# Mutating a minibinder against a malectin-like domain

The target is a malectin-like domain-containing protein from Panicoideae.

Target sequence: MQPDPSFVEPVAVLQTAATATGNNTALSYTWQDSRPAYSFMVFLHFADFQSAKLREFDIYFNGNRLGPSDRPYRPLYLESSTVCSSGWYRATDGNYNITLVATAVSELPPMLNAVETYTLLAFDTPTTFPDDFDAIMAIKFEYGVKKNWTGDPCFPTIYAWDGVKCSNTSGNTTRITSLDLSNSNLRGVFSTTFSKLTAL

Starting binder sequence: MSELEKAIRRAAAQAFGVLLAHPGNIVVVLFPVDGRLYALSAVMVPRRRGRRSRRRARVGVYPLEDESDVSRLPRLRGSRGEYEF

This is the structural model for those sequences.
Amino acid sequence: MQPDPSFVEPVAVLQTAATATGNNTALSYTWQDSRPAYSFMVFLHFADFQSAKLREFDIYFNGNRLGPSDRPYRPLYLESSTVCSSGWYRATDGNYNITLVATAVSELPPMLNAVETYTLLAFDTPTTFPDDFDAIMAIKFEYGVKKNWTGDPCFPTIYAWDGVKCSNTSGNTTRITSLDLSNSNLRGVFSTTFSKLTAL
Amino acid sequence: MSELEKAIRRAAAQAFGVLLAHPGNIVVVLFPVDGRLYALSAVMVPRRRGRRSRRRARVGVYPLEDESDVSRLPRLRGSRGEYEF
């Protein structure tokens, strides 16, 4: 399944092509994300600026071949092209690797002009219960809380908000069950906003 | 605030948590509102004024007809904006 020009990315984070490794026969791009609910697609962009020497290589995403199924990939001369993963992929061990391996007949090392990595949070991604989210955001605004309260109060769990405890015991929905604002200006007096956190 | 606007804020918050860990990624969050399916995409914007700038993300919101549309997000029409942490 070759990439379709209809996947032209209007907003993207692009990376400079990495240097090949292992005597210039392989090039790797890796990342780690152990979150089990996240899936990834990758878009690999190529453009060769020479045509005098053969450049060809095989492309792998966690060992899965991308690009032509029965022949090595050859970047186009003075024309950009894109190879993408066939769909959203989730690695069980959280390690992701894109590897380009030059064929034995290749005169030049593998190349990669840019990588775009998309992270998907699908419907099975755990979420903070909407009413709890709305309530704690109102508390943040009302009291001007400045701690590490950015993003979602419960997710990802490594960035859960300081002073906030969440229970993820049922379904895809997590409740806010504890709120400790001892490092904030909140003291014993509760506004009606606090009553909206009904799982405390 | 409309139900859609509330859902967008919640989806953006989810995306920002991931972007803090992986600022080079493009993050996509699927979410329903009133039986309709949406995707939010977010990408970290480089700091605009040196190292003290607050982190910002460029956000796009795209109505979807079904889950398979998420593979076509770069070409989908939708609204765009910026959101600060």

Every structure and binding effect described here is a computed prediction, not a measurement.

## Variant 1: R10K

R10K is a far poorer predicted binder than the starting sequence. R10, in the binder's first helix, rests against target P130 and F133 and forms a salt bridge with D134. With lysine, the complex cannot be modelled reliably. Positive charge alone therefore seems insufficient, and arginine's reach and flat guanidinium group may both matter. R10 stays.

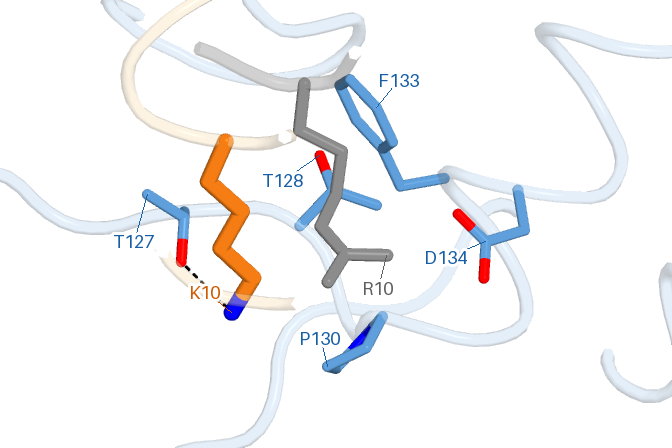
R10K near target P130, F133 and D134, with the old side chain in gray, the new one in orange and target residues in blue. Dashes in these pictures mark polar contacts in a single prediction; the discussion ignores those that don't recur across predictions.

## Variant 2: A21E

A21E ranks better. The alanine, in the binder's first helix, only grazes target Y159, whereas the longer, negatively charged glutamate forms a salt bridge with target R35. That pairing probably explains the gain, although binder F85 also picks up a contact with target G151. This variant becomes the parent sequence.

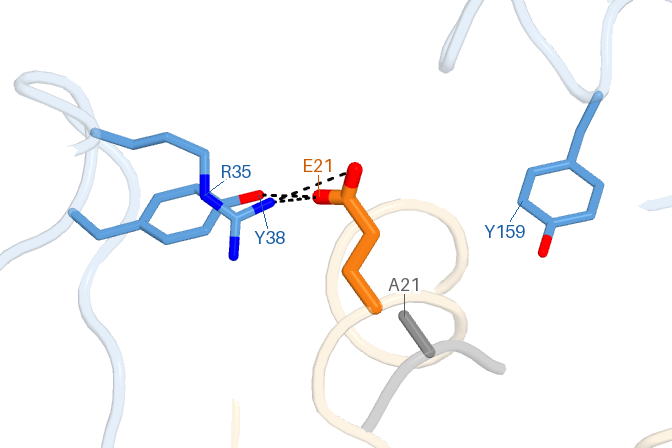
A21E with target R35, Y38 and Y159.

## Variant 3: G24D

G24D leaves the ranking essentially unchanged. Neither residue at this binder loop position holds a lasting contact with the target, so the added carboxylate has no evident partner. Binder I26 loses its packing against target E116, at no apparent cost. The parent sequence keeps G24.

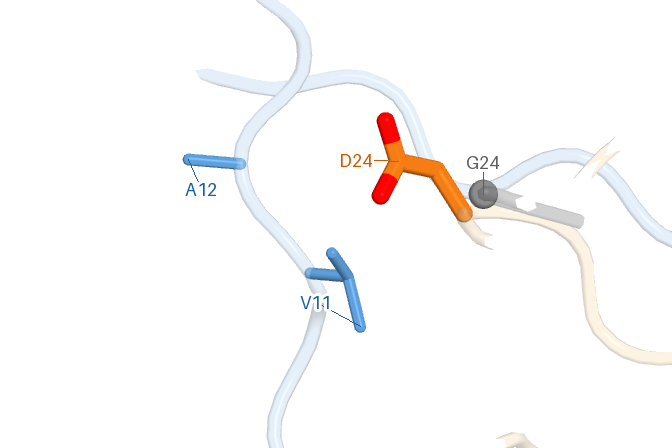
G24D with target V11 and A12.

## Variant 4: V29E

The predicted effect of V29E is neutral. In the binder's first strand, valine and glutamate both lie against target L121, the glutamate presumably using its methylene groups. The binder shifts: its Q14 gains contacts with target T127 and D152, while its A13, F16 and L30 lose packing against target D152, G151 and L120, respectively. These changes may cancel out, and V29 is retained.

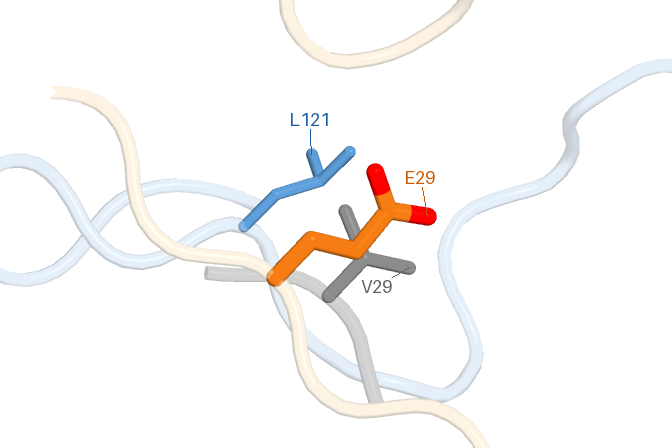
V29E with target L121.

## Variant 5: K6E

K6E is disfavored by the calculation. K6, in the binder's first helix, has only a glancing contact with target D134, but glutamate here puts two negative charges close together. Repulsion is the likely cause, and binder F85 also loses its contact with target G151. The mutation is dropped.

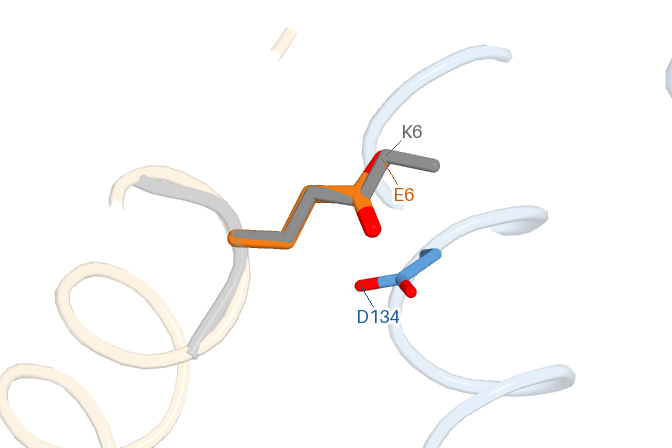
K6E with target D134.

## Variant 6: R10E

R10E is predicted to bind much worse. Arginine's packing on target P130 and F133 and its salt bridge with D134 disappear, and glutamate makes no lasting contact instead. The binder moves, and its A13, F16 and V18 lose contacts too. Charge reversal probably hurts, but since lysine is also disfavored, the site seems to need arginine's shape as well. R10 remains.

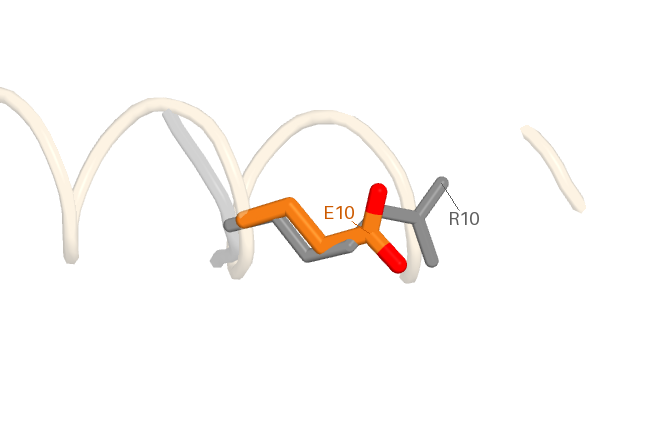
R10E, with the old binder overlaid on the new pose.

## Variant 7: V27H

V27H ranks worse. Valine, in the binder's first strand, just brushes target T119, while histidine packs against it. The binder shifts, its R58 meeting target F7 and its F85 leaving target G151. The contacts do not clearly explain the decline; perhaps the β-branched valine suits the strand better. The parent sequence is unchanged.

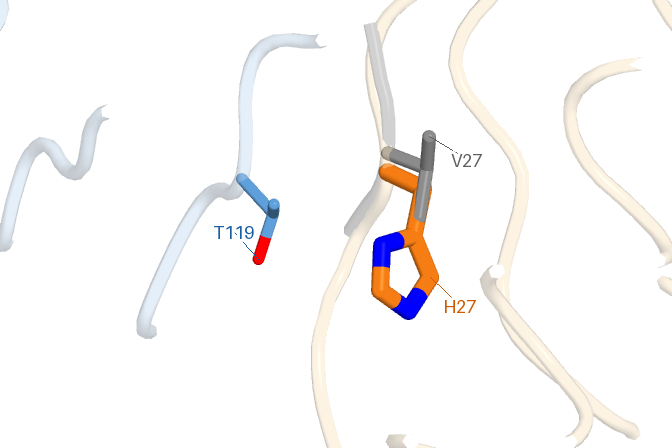
V27H with target T119.

## Variant 8: L20I

The calculation has no real preference for or against L20I. Leucine, in the binder's first helix, packs against target Y159, and isoleucine reaches both Y159 and P156. However, the binder shifts and its F85 leaves target T150 and G151. Either hydrophobic isomer appears to suit these rings, and L20 is kept.

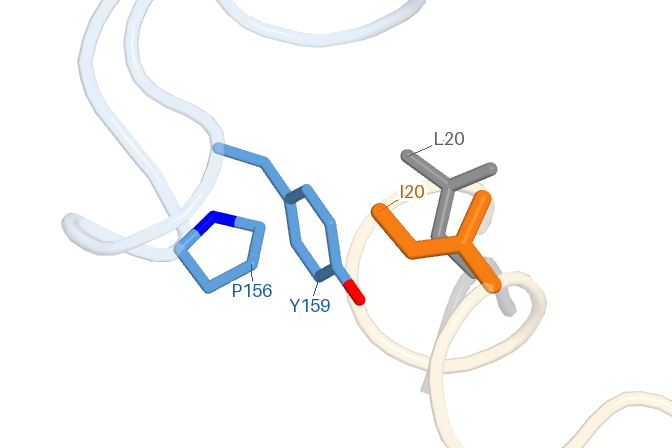
L20I with target P156 and Y159.

## Variant 9: F85L

F85L ranks about level with the parent sequence. The binder's C-terminal phenylalanine lies against target T150 and G151, and leucine retains only T150. As the binder shifts, its A13 gains a backbone hydrogen bond with target D152, its Q14 meets target T127, and its F16 leaves target G151. The terminal ring seems dispensable, but the mutation is not carried forward.

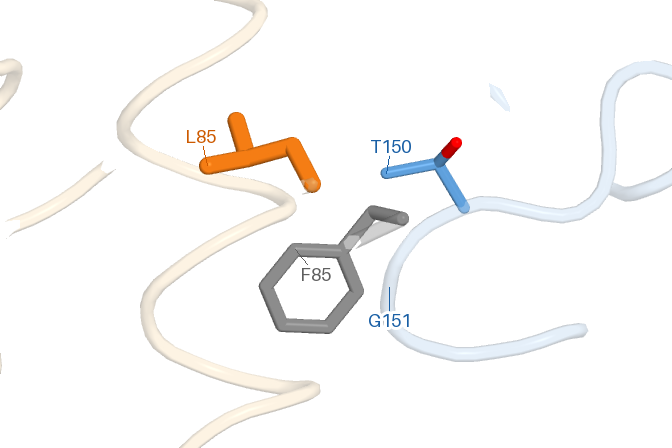
F85L with target T150 and G151.

## Variant 10: S71V

S71V is a better predicted binder. Serine, in the binder's second helix, skims target W88, and valine lightly touches both W88 and M41. A nonpolar side chain plausibly suits these hydrophobic neighbors, though such faint contacts explain the gain only in part. Binder F85 loses its contacts with target T150 and G151. The parent sequence now carries A21E and S71V.

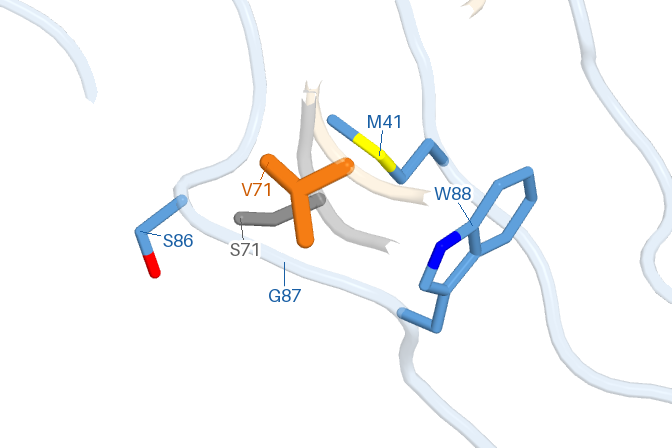
S71V with target M41, S86, G87 and W88.

## Variant 11: F16S

The predicted effect of F16S is strongly negative. In the parent sequence, F16 of the binder's first helix rests against target T150. The small, polar serine has no lasting target contact, and the binder adopts a different pose. The aromatic ring may help seat the helix, against either the target or the rest of the binder. F16 stays.

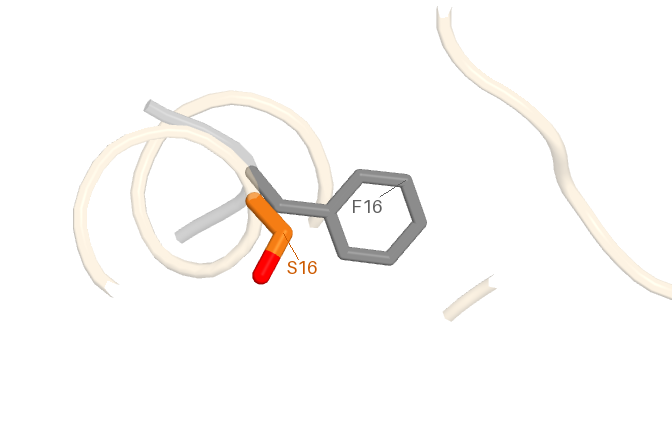
F16S, with the old binder overlaid on the new pose.

## Variant 12: A13G

A13G is predicted to bind worse. Alanine, in the binder's first helix, fits against target F133, G151 and D152. Glycine gives up this packing and makes only a backbone hydrogen bond with D152. The binder shifts, its F85 gaining target T150 and its L30 losing target A122. Removing the methyl group probably leaves a gap and may loosen the helix, so A13 is retained.

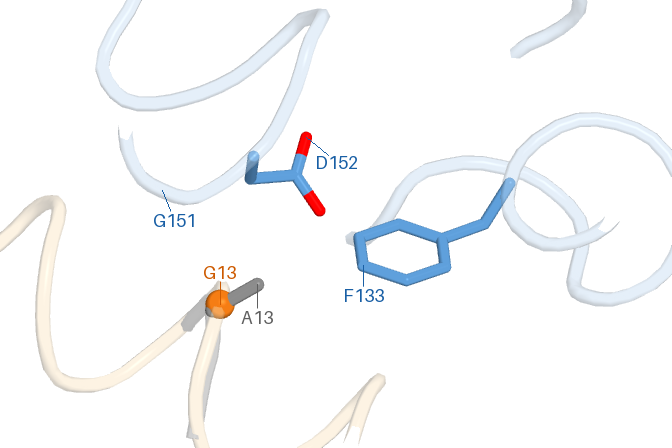
A13G with target F133, G151 and D152.

## Variant 13: K6E

On the parent sequence that includes S71V, K6E ranks far worse. The binder's lysine again makes only light contact with target D134, and this time the glutamate variant yields no trustworthy binding pose. This fits the repulsion inferred earlier, though it does not explain the larger penalty. K6 remains.

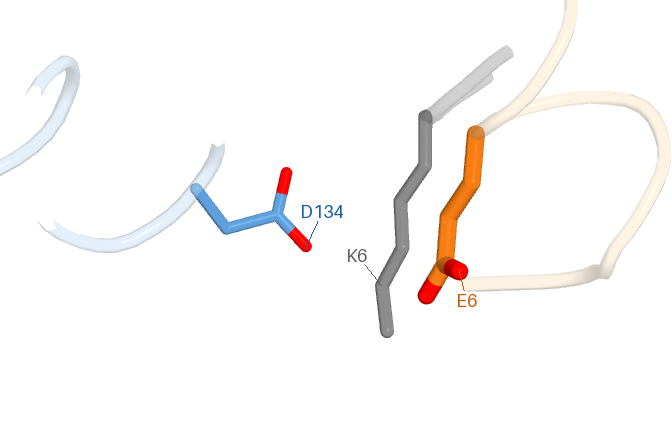
K6E with target D134.

## Variant 14: R75V

The calculation strongly disfavors R75V. Neither arginine nor valine at this position in the binder's second helix has a persistent target contact. Yet the binder shifts, its E21 losing target I158 and Y159 and its L30 losing target A122. The effect appears indirect, perhaps through the binder's own fold, since valine is a poorer helix former. The mutation is dropped.

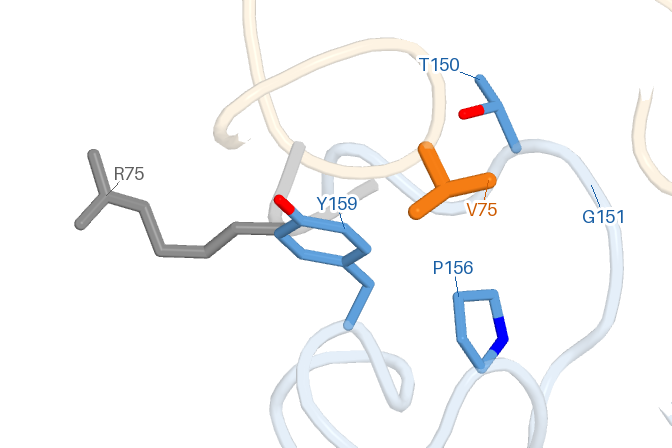
R75V with target T150, G151, P156 and Y159, the old binder overlaid on the new pose.

## Variant 15: H22Q

The predicted effect of H22Q is positive. Histidine, in the loop after the binder's first helix, only grazes target D33 and R35 in the parent sequence. Glutamine hydrogen-bonds with target D33 and T119 and packs against Y38 and T119, probably because its flexible amide reaches these polar partners more easily.

Binder E21 gains a hydrogen bond with target Y38 while leaving I158 and Y159, and binder L30 loses its backbone hydrogen bond with target L121. H22Q joins the parent sequence.

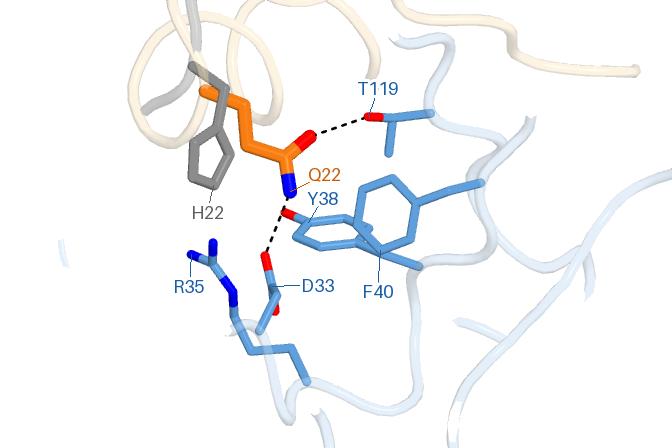
H22Q with target D33, R35, Y38, F40 and T119.

## Variant 16: F16S

With Q22 present, F16S is a much poorer predicted binder. Phenylalanine now only brushes target G151, and serine holds no target contact. The binder shifts, costing its E21 the hydrogen bond with target Y38 and its Q22 the packing on Y38 and T119. So large a penalty from so faint a contact suggests that the ring helps position the helix. F16 is kept.

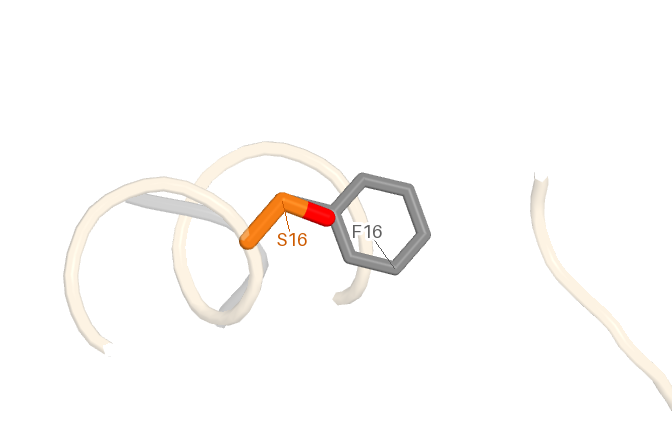
F16S, with the old binder overlaid on the new pose.

## Variant 17: I26V

I26V makes little difference to predicted binding. In the binder's first strand, both residues form backbone hydrogen bonds with target T117 and T119 and pack against Y118. Valine keeps the β-branched shape, and isoleucine's extra carbon seems unnecessary. The parent sequence retains I26.

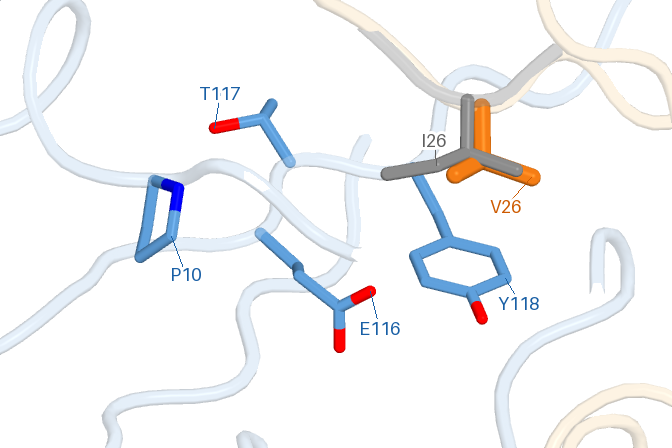
I26V with target P10, E116, T117 and Y118.

## Variant 18: Q22G

Q22G ranks far worse. Glycine loses the binder glutamine's hydrogen bonds with target D33 and T119 and its packing on Y38 and T119. The binder shifts, its N25 letting go of target T117 and T119 and its V28 of target W88. The glutamine probably anchors this loop, which glycine may also make too flexible. Q22 stays.

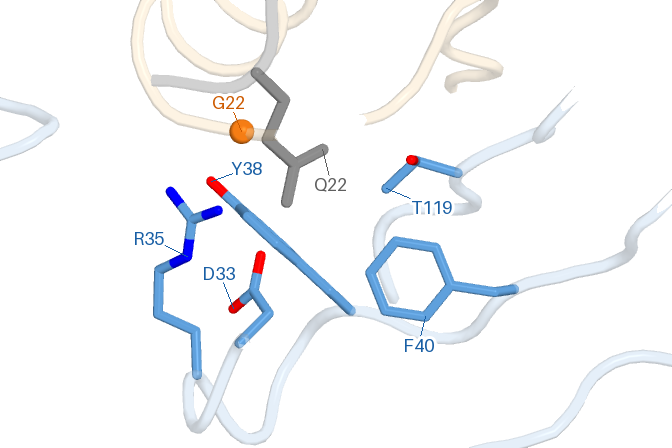
Q22G with target D33, R35, Y38, F40 and T119.

## The resulting design

The best design carries A21E, H22Q and S71V. It ranks far better than the starting sequence, and its interface is predicted with confidence.

Final binder sequence: MSELEKAIRRAAAQAFGVLLEQPGNIVVVLFPVDGRLYALSAVMVPRRRGRRSRRRARVGVYPLEDESDVVRLPRLRGSRGEYEF

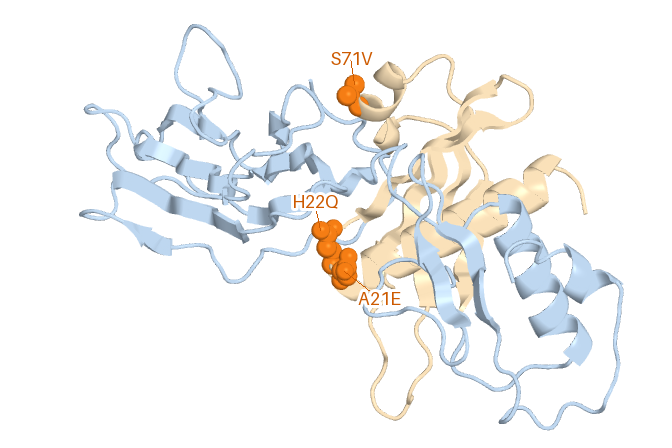
The final complex, with the target in pale blue, the binder in pale orange and the side chains that differ from the start as orange spheres.

## What the predictions favor on this target

The modelled interface centers on strand pairing: binder I26 and V28 form backbone hydrogen bonds with target T117, T119 and L121. Nonpolar side chains along this binder strand cover target Y118, L120, L121 and F123. Position 26 accepts isoleucine or valine, and position 29 tolerates glutamate.

In the binder's first helix, the predictions favor arginine at 10 against target P130, F133 and D134, alanine at 13 against target F133, G151 and D152, and phenylalanine at 16. Leucine or isoleucine at 20 suits target Y159. Around target D33, R35, Y38 and T119, polar partners are favored: glutamate at binder position 21 for a salt bridge and glutamine at 22 for hydrogen bonds. In the binder's second helix, valine at 71 is preferred to serine beside target M41 and W88.

The calculation disfavors acidic binder residues near target D134, even the conservative swap of R10 to lysine, and histidine at 27. It also disfavors trimming the side chains at binder positions 13, 16 and 22. Finally, little or no target contact does not make a position free to change, as binder F16 and R75 show.